How can a small helical protein grip a surface where oily side chains lie among charges and exposed backbone groups? Covering the oily parts is favorable, but polar groups that lose their water need new partners. That is the problem posed by this site on a DUF6932 family protein from Halomonadaceae.

Target sequence: MNISEFELTYVKNAHRLALFEAFLKFVEKADEYLHPYQLAVYGSFITNKPSPGDIDVILQGFVRKDKWDEYSPSILRLDGPIHVKPFITMSMDDVYHLKPIDNVIKNFSNTEENKLRYFDIASYVQITF

Starting 63-residue minibinder: MTPVERRFEDLLARYERAMDGDEDALDLVDQLMFVTVDHPDLQFRFHQVEYAAHERRAARRAQ

All structures and binding effects here are computed by a prediction model, not measured in a laboratory. Each mutant carries one or more swaps in the binder and is compared with the incumbent, the best design so far.

Q: What do L26N, Q43Y and F44S do together? Leu26 rests on target Val95 and Tyr96, Gln43 hydrogen-bonds to target Arg77 and the Pro86 backbone, and Phe44 covers target Ser72 and Pro73.

A: They bring a predicted loss. Asn26 has no lasting contact, Tyr43 lies against target Pro73 and Pro86 without the hydrogen bonds, and Ser44 only grazes Pro73. Reduced packing and lost polar partners could both contribute.

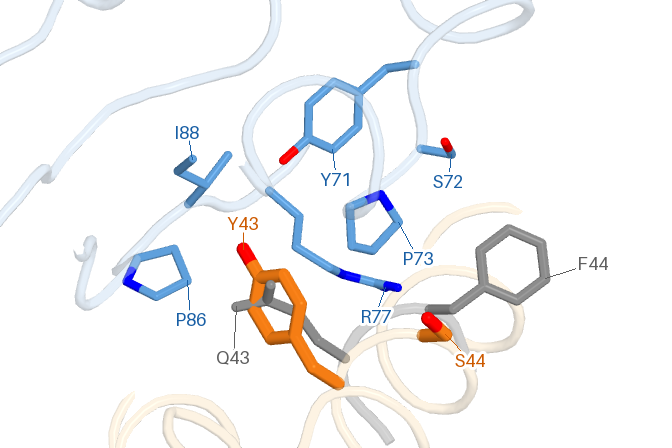
Q43Y and F44S near target Pro73, Arg77 and Pro86, with old side chains gray, new ones orange and target residues blue. Throughout, dashed lines are the polar contacts of just the one model drawn; some don't hold up in repeat predictions, and the text doesn't count them.

Q: How does V37I fare? In the second helix, Val37 nestles among target Lys85, Pro86, Phe87 and Phe108, its backbone hydrogen-bonded to target Arg77.

A: A loss is predicted. Ile37 keeps the same partners, so its contacts offer no explanation. Binder His47 loses a hydrogen bond to the target's Ile88 backbone, perhaps because the extra carbon nudges the binder.

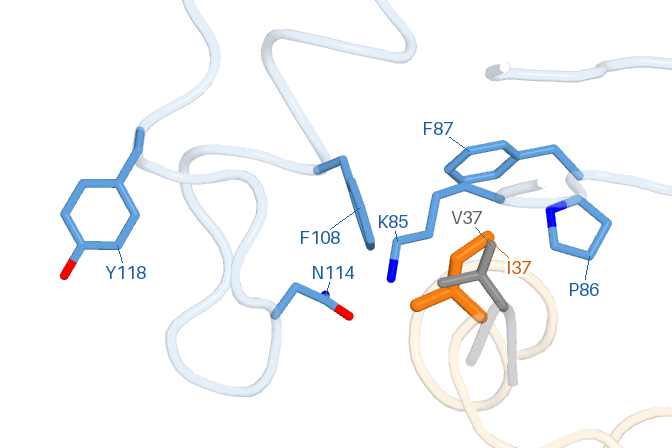
V37I among target Lys85, Pro86, Phe87 and Phe108.

Q: What about V37I with H47S? Val37 sits as before, while His47, in the third helix, touches target Ile88 and Met90 and hydrogen-bonds to the Ile88 backbone.

A: The predicted loss is large, and no reliable bound structure emerges. Since V37I alone costs less, serine probably adds harm, being too short to replace the ring.

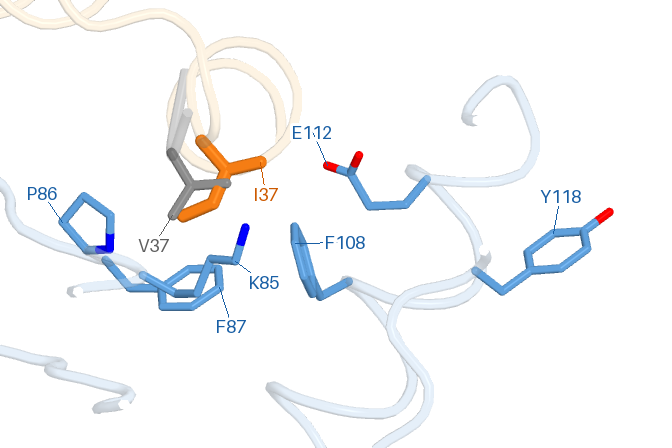
V37I beside target Pro86, Phe87 and Phe108.

Q: What follows from F34L, H47Y and E50D? Phe34 lies against target Phe87, Val104, Asn107, Phe108 and Thr111. His47 meets target Ile88 and Met90, and Glu50 hydrogen-bonds to target Thr89 and the Met90 backbone.

A: A large predicted loss follows, with the binder's placement uncertain. Leucine offers less surface, tyrosine needs more room and aspartate has less reach; any could be responsible.

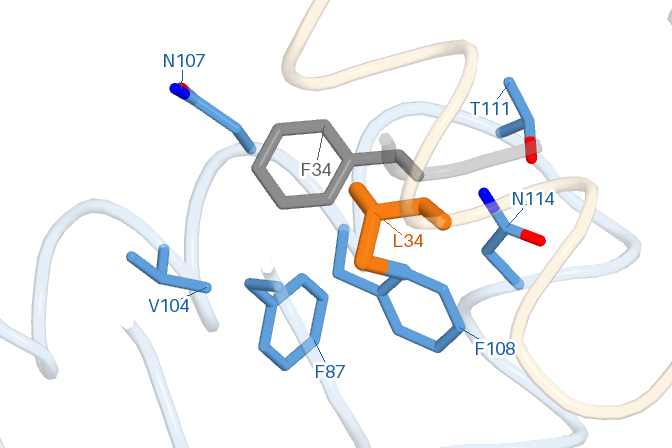
F34L near target Phe87, Val104, Asn107 and Phe108.

Q: How do L26A, F44H and F46W compare? Leu26 touches target Val95 and Tyr96, Phe44 covers target Ser72 and Pro73, and Phe46 just brushes target Ile88.

A: This is a predicted gain, and the mutant becomes the incumbent. Ala26 still meets target Tyr96, His44 keeps Pro73, and Trp46 reaches Thr89. The broader ring at 46 may add useful packing, but the swaps' effects cannot be separated here.

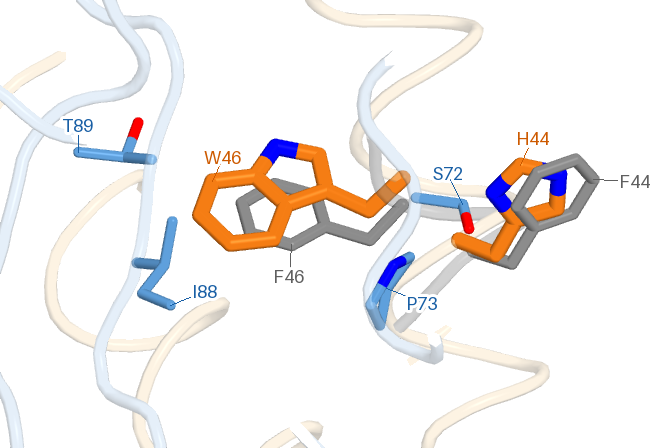
F44H and F46W beside target Ser72, Pro73, Ile88 and Thr89.

Q: What happens with F34S, E50Y and Y51M? Phe34 occupies the patch around target Phe87 and Phe108, and Glu50 hydrogen-bonds along target Thr89 to Ser91. Tyr51 leans on target Trp68 and hydrogen-bonds to target Asp69.

A: The mutant suffers a large predicted loss and cannot be placed with confidence. Plausibly, serine leaves the oily patch uncovered, while the other swaps disrupt hydrogen bonds.

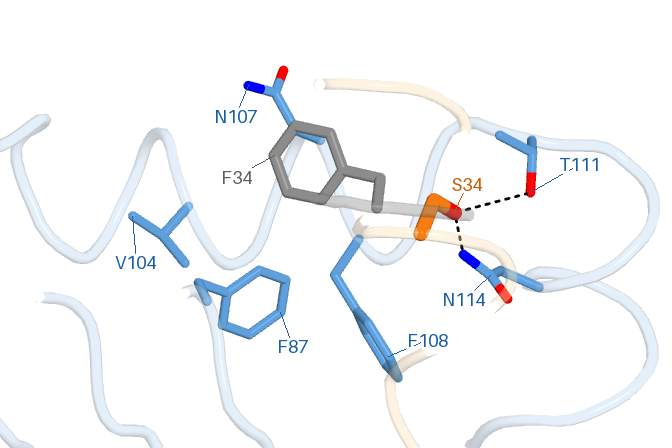
F34S facing target Phe87, Val104 and Phe108.

Q: What does H47I do alone? His47 contacts target Ile88 and Met90 and bonds to the Ile88 backbone.

A: It causes a large predicted loss. Ile47 touches target Tyr71, Pro73 and Met90 but leaves Ile88, and binder Val29 loses target Thr89. Oily contact apparently cannot substitute for a flat, polar ring here.

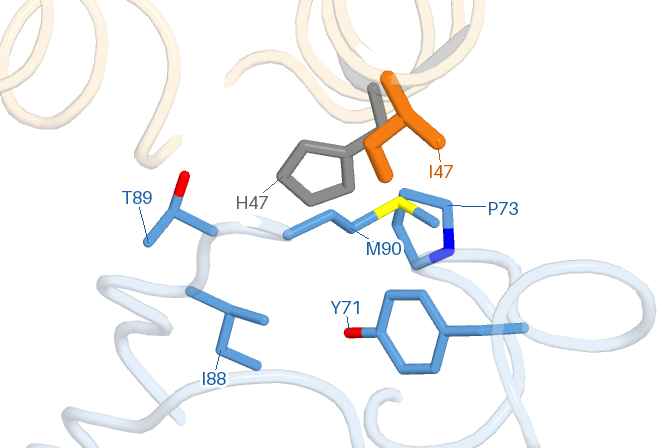
H47I among target Tyr71, Pro73, Ile88 and Met90.

Q: And M33Q with H47M? Met33 lies along the target strand from Phe87 to Thr89, and His47 meets that strand at Ile88.

A: The prediction is a large loss, with no dependable binding position. Glutamine brings an amide to a largely oily contact, and methionine lacks histidine's shape and hydrogen-bond donor, so both are suspects.

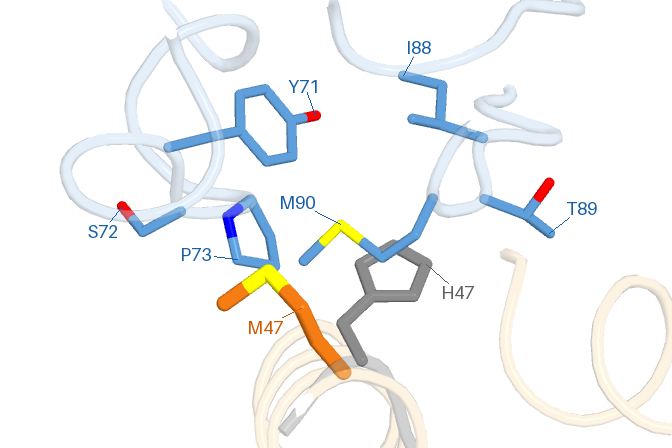
H47M near target Pro73, Ile88 and Met90.

Q: Where do Y51E and R61V lead? Tyr51 rests on target Trp68 and Asp69, hydrogen-bonding to the latter, while Arg61 has no regular partner.

A: They lead to a large predicted loss and an unresolved complex. Glutamate would remove a ring from target Trp68 and put negative charge near Asp69, making Y51E the likelier cause, though it is not tested alone.

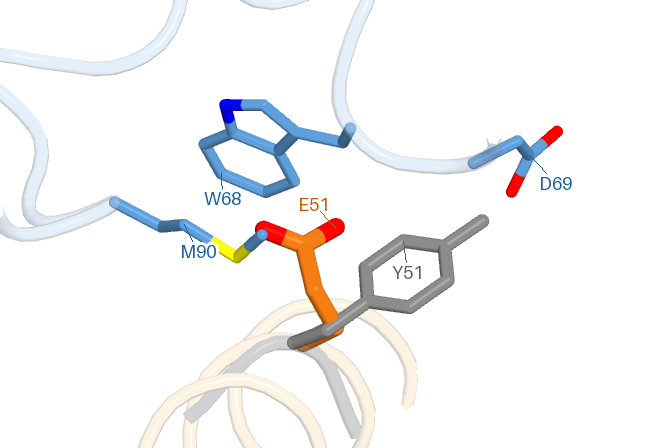
Y51E, overlaid on the incumbent's pose, by target Trp68, Asp69 and Met90.

Q: What is the effect of Q43N? Gln43 touches target Pro73 and hydrogen-bonds to the target's Pro86 backbone.

A: Predicted binding takes a large loss. Asn43 keeps Pro73 but not the bond, and binder Met33, Trp46 and His47 lose packing along target Ile88 to Met90. An amide one carbon shorter seems unable to reach its partner.

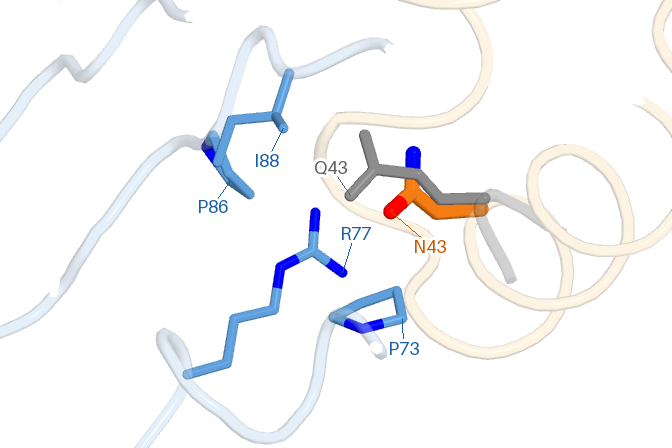
Q43N near target Pro73, Arg77 and Pro86.

Q: How do A26L, D30N and F34I perform? Ala26 touches target Tyr96, Asp30 hydrogen-bonds to it, and Phe34 spans target Phe87, Val104, Asn107, Phe108 and Thr111.

A: The result is a predicted loss. Leu26 adds no partner, Asn30 drops the bond and merely skims target Lys99, and Ile34 retains only target Asn107 and Phe108. The missing bond and reduced coverage are both plausible causes.

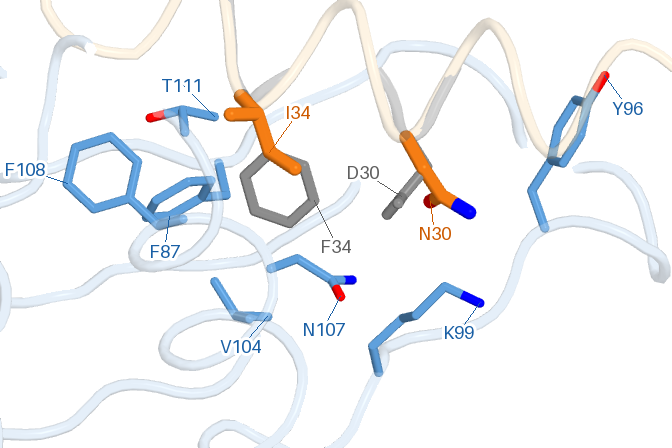
F34I and D30N near target Phe87, Tyr96, Lys99 and Phe108.

Q: What does A26M change? Ala26 sits against target Tyr96.

A: It gives a predicted loss. Met26 also touches only Tyr96, so the contacts leave this unexplained. Restraining a flexible chain may cost more than it returns.

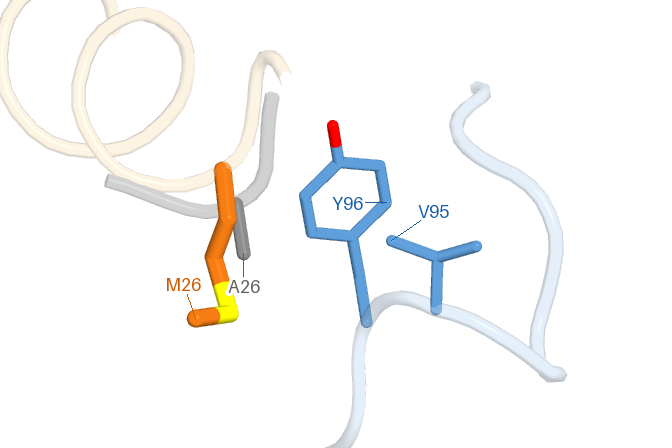
A26M beside target Val95 and Tyr96.

Q: What comes of A26F, V29Y and R57Q? Ala26 meets target Tyr96, Val29 fits against target Thr89 and Tyr96, and Arg57 hardly reaches target Met92.

A: A large loss is predicted, and the binder finds no convincing position. New rings at 26 and 29 may crowd target Tyr96, although R57Q cannot be excluded.

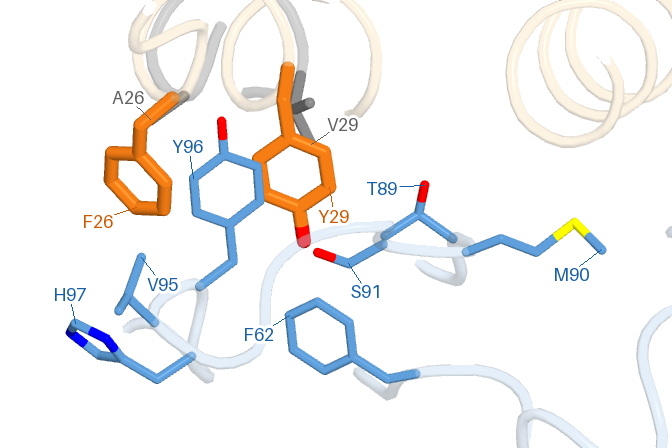
V29Y and A26F near target Thr89, Val95 and Tyr96.

Q: What of V37S, Q43L and H54I? Val37 sits by target Phe87 and Phe108, Gln43 bonds to the target's Pro86 backbone, and His54 contacts target Trp68, Ser91 and Met92.

A: Together they produce a large predicted loss, leaving the arrangement in doubt. Serine would give up oily packing, and neither leucine nor isoleucine has a hydrogen-bonding side chain, but the blame cannot be divided.

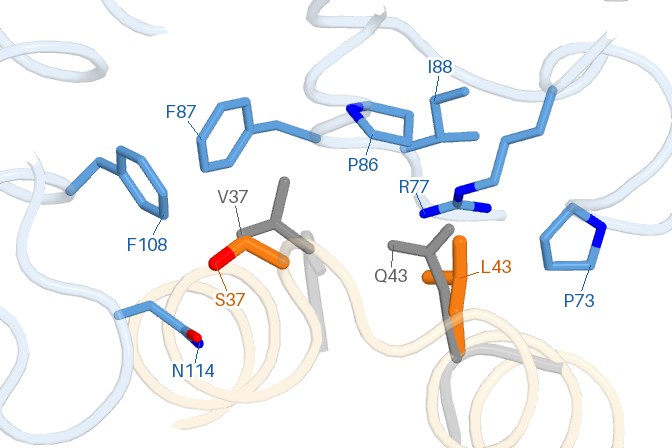
V37S and Q43L, overlaid on the incumbent's pose, near target Pro73, Pro86, Phe87 and Phe108.

Q: How does H44F turn out? His44 rests on target Pro73.

A: Restoring the starting residue yields a predicted gain and a new incumbent. Phe44 covers target Ser72 as well as Pro73; elsewhere, binder Met19 reaches target Val95 and binder Asp38 pairs with target Arg117. A nonpolar ring probably suits proline better, suggesting that the earlier gain came from L26A, F46W or both.

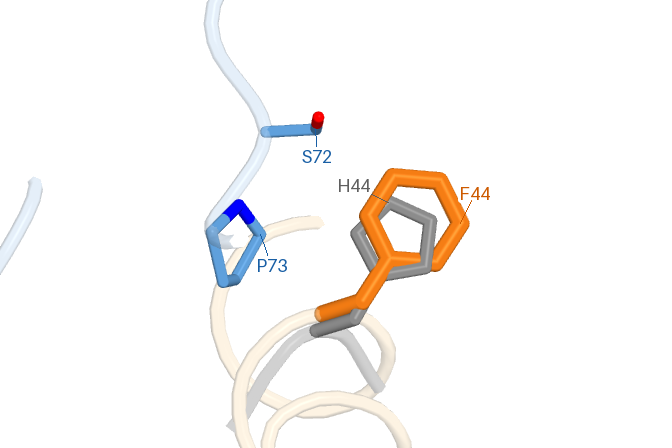
H44F against target Ser72 and Pro73.

Q: What do D38E and H54N bring? Asp38, in a loop, forms salt bridges with target Lys85 and Arg117. His54 lies against target Trp68, Ser91, Met92 and Val95.

A: The pair earns a predicted gain and is kept. Glu38 gives up Arg117 but retains the Lys85 bridge and packs against Lys85 and target Phe108. Asn54 keeps target Trp68 and hydrogen-bonds to the target's Met90 backbone. Either the longer acid or the new backbone bond could account for it.

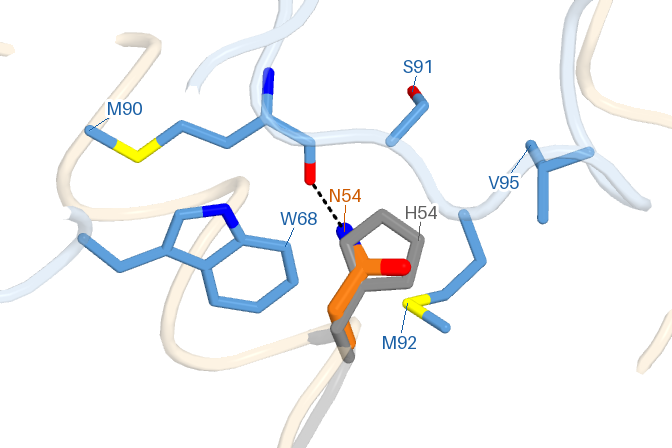
H54N near target Trp68, Met90 and Ser91.

This mutant is the best overall. It carries L26A, D38E, F46W and H54N, with a confidently modelled interface and a large predicted gain over the start.

Final sequence: MTPVERRFEDLLARYERAMDGDEDAADLVDQLMFVTVEHPDLQFRWHQVEYAANERRAARRAQ

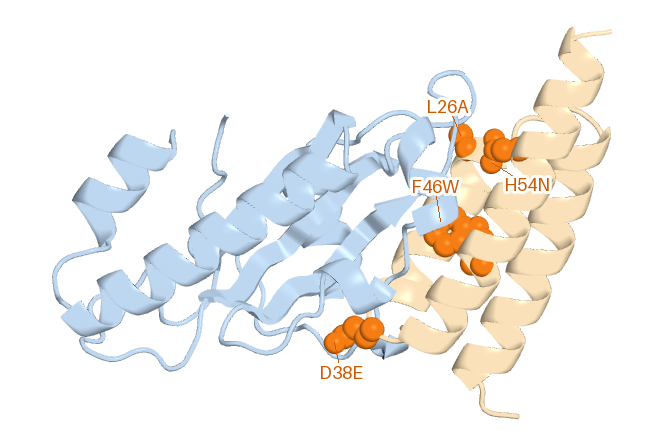
The final complex, with the target pale blue, the binder pale orange and side chains that differ from the start as orange spheres.

The predictions favor a binder that combines fitted oily packing with polar groups able to reach the target's backbone. Around target Phe87 and Phe108, they favor binder Met33, Phe34 and Val37, with phenylalanine at 44 over target Pro73. Binder Gln43 and His47 have the clearest support, since a lone swap at either brings a large predicted loss.

Evidence from combined swaps also favors binder Asp30 by target Tyr96, Glu38 by target Lys85, Trp46 by target Thr89, Glu50 and Asn54 along the target's Met90 backbone, and Tyr51 by target Trp68 and Asp69. The predictions argue against extra bulk at binder positions 26 and 37, shortening Gln43 and replacing His47 with an oily chain. More tentatively, they discourage a ring at 29, smaller residues at 34 and negative charge at 51.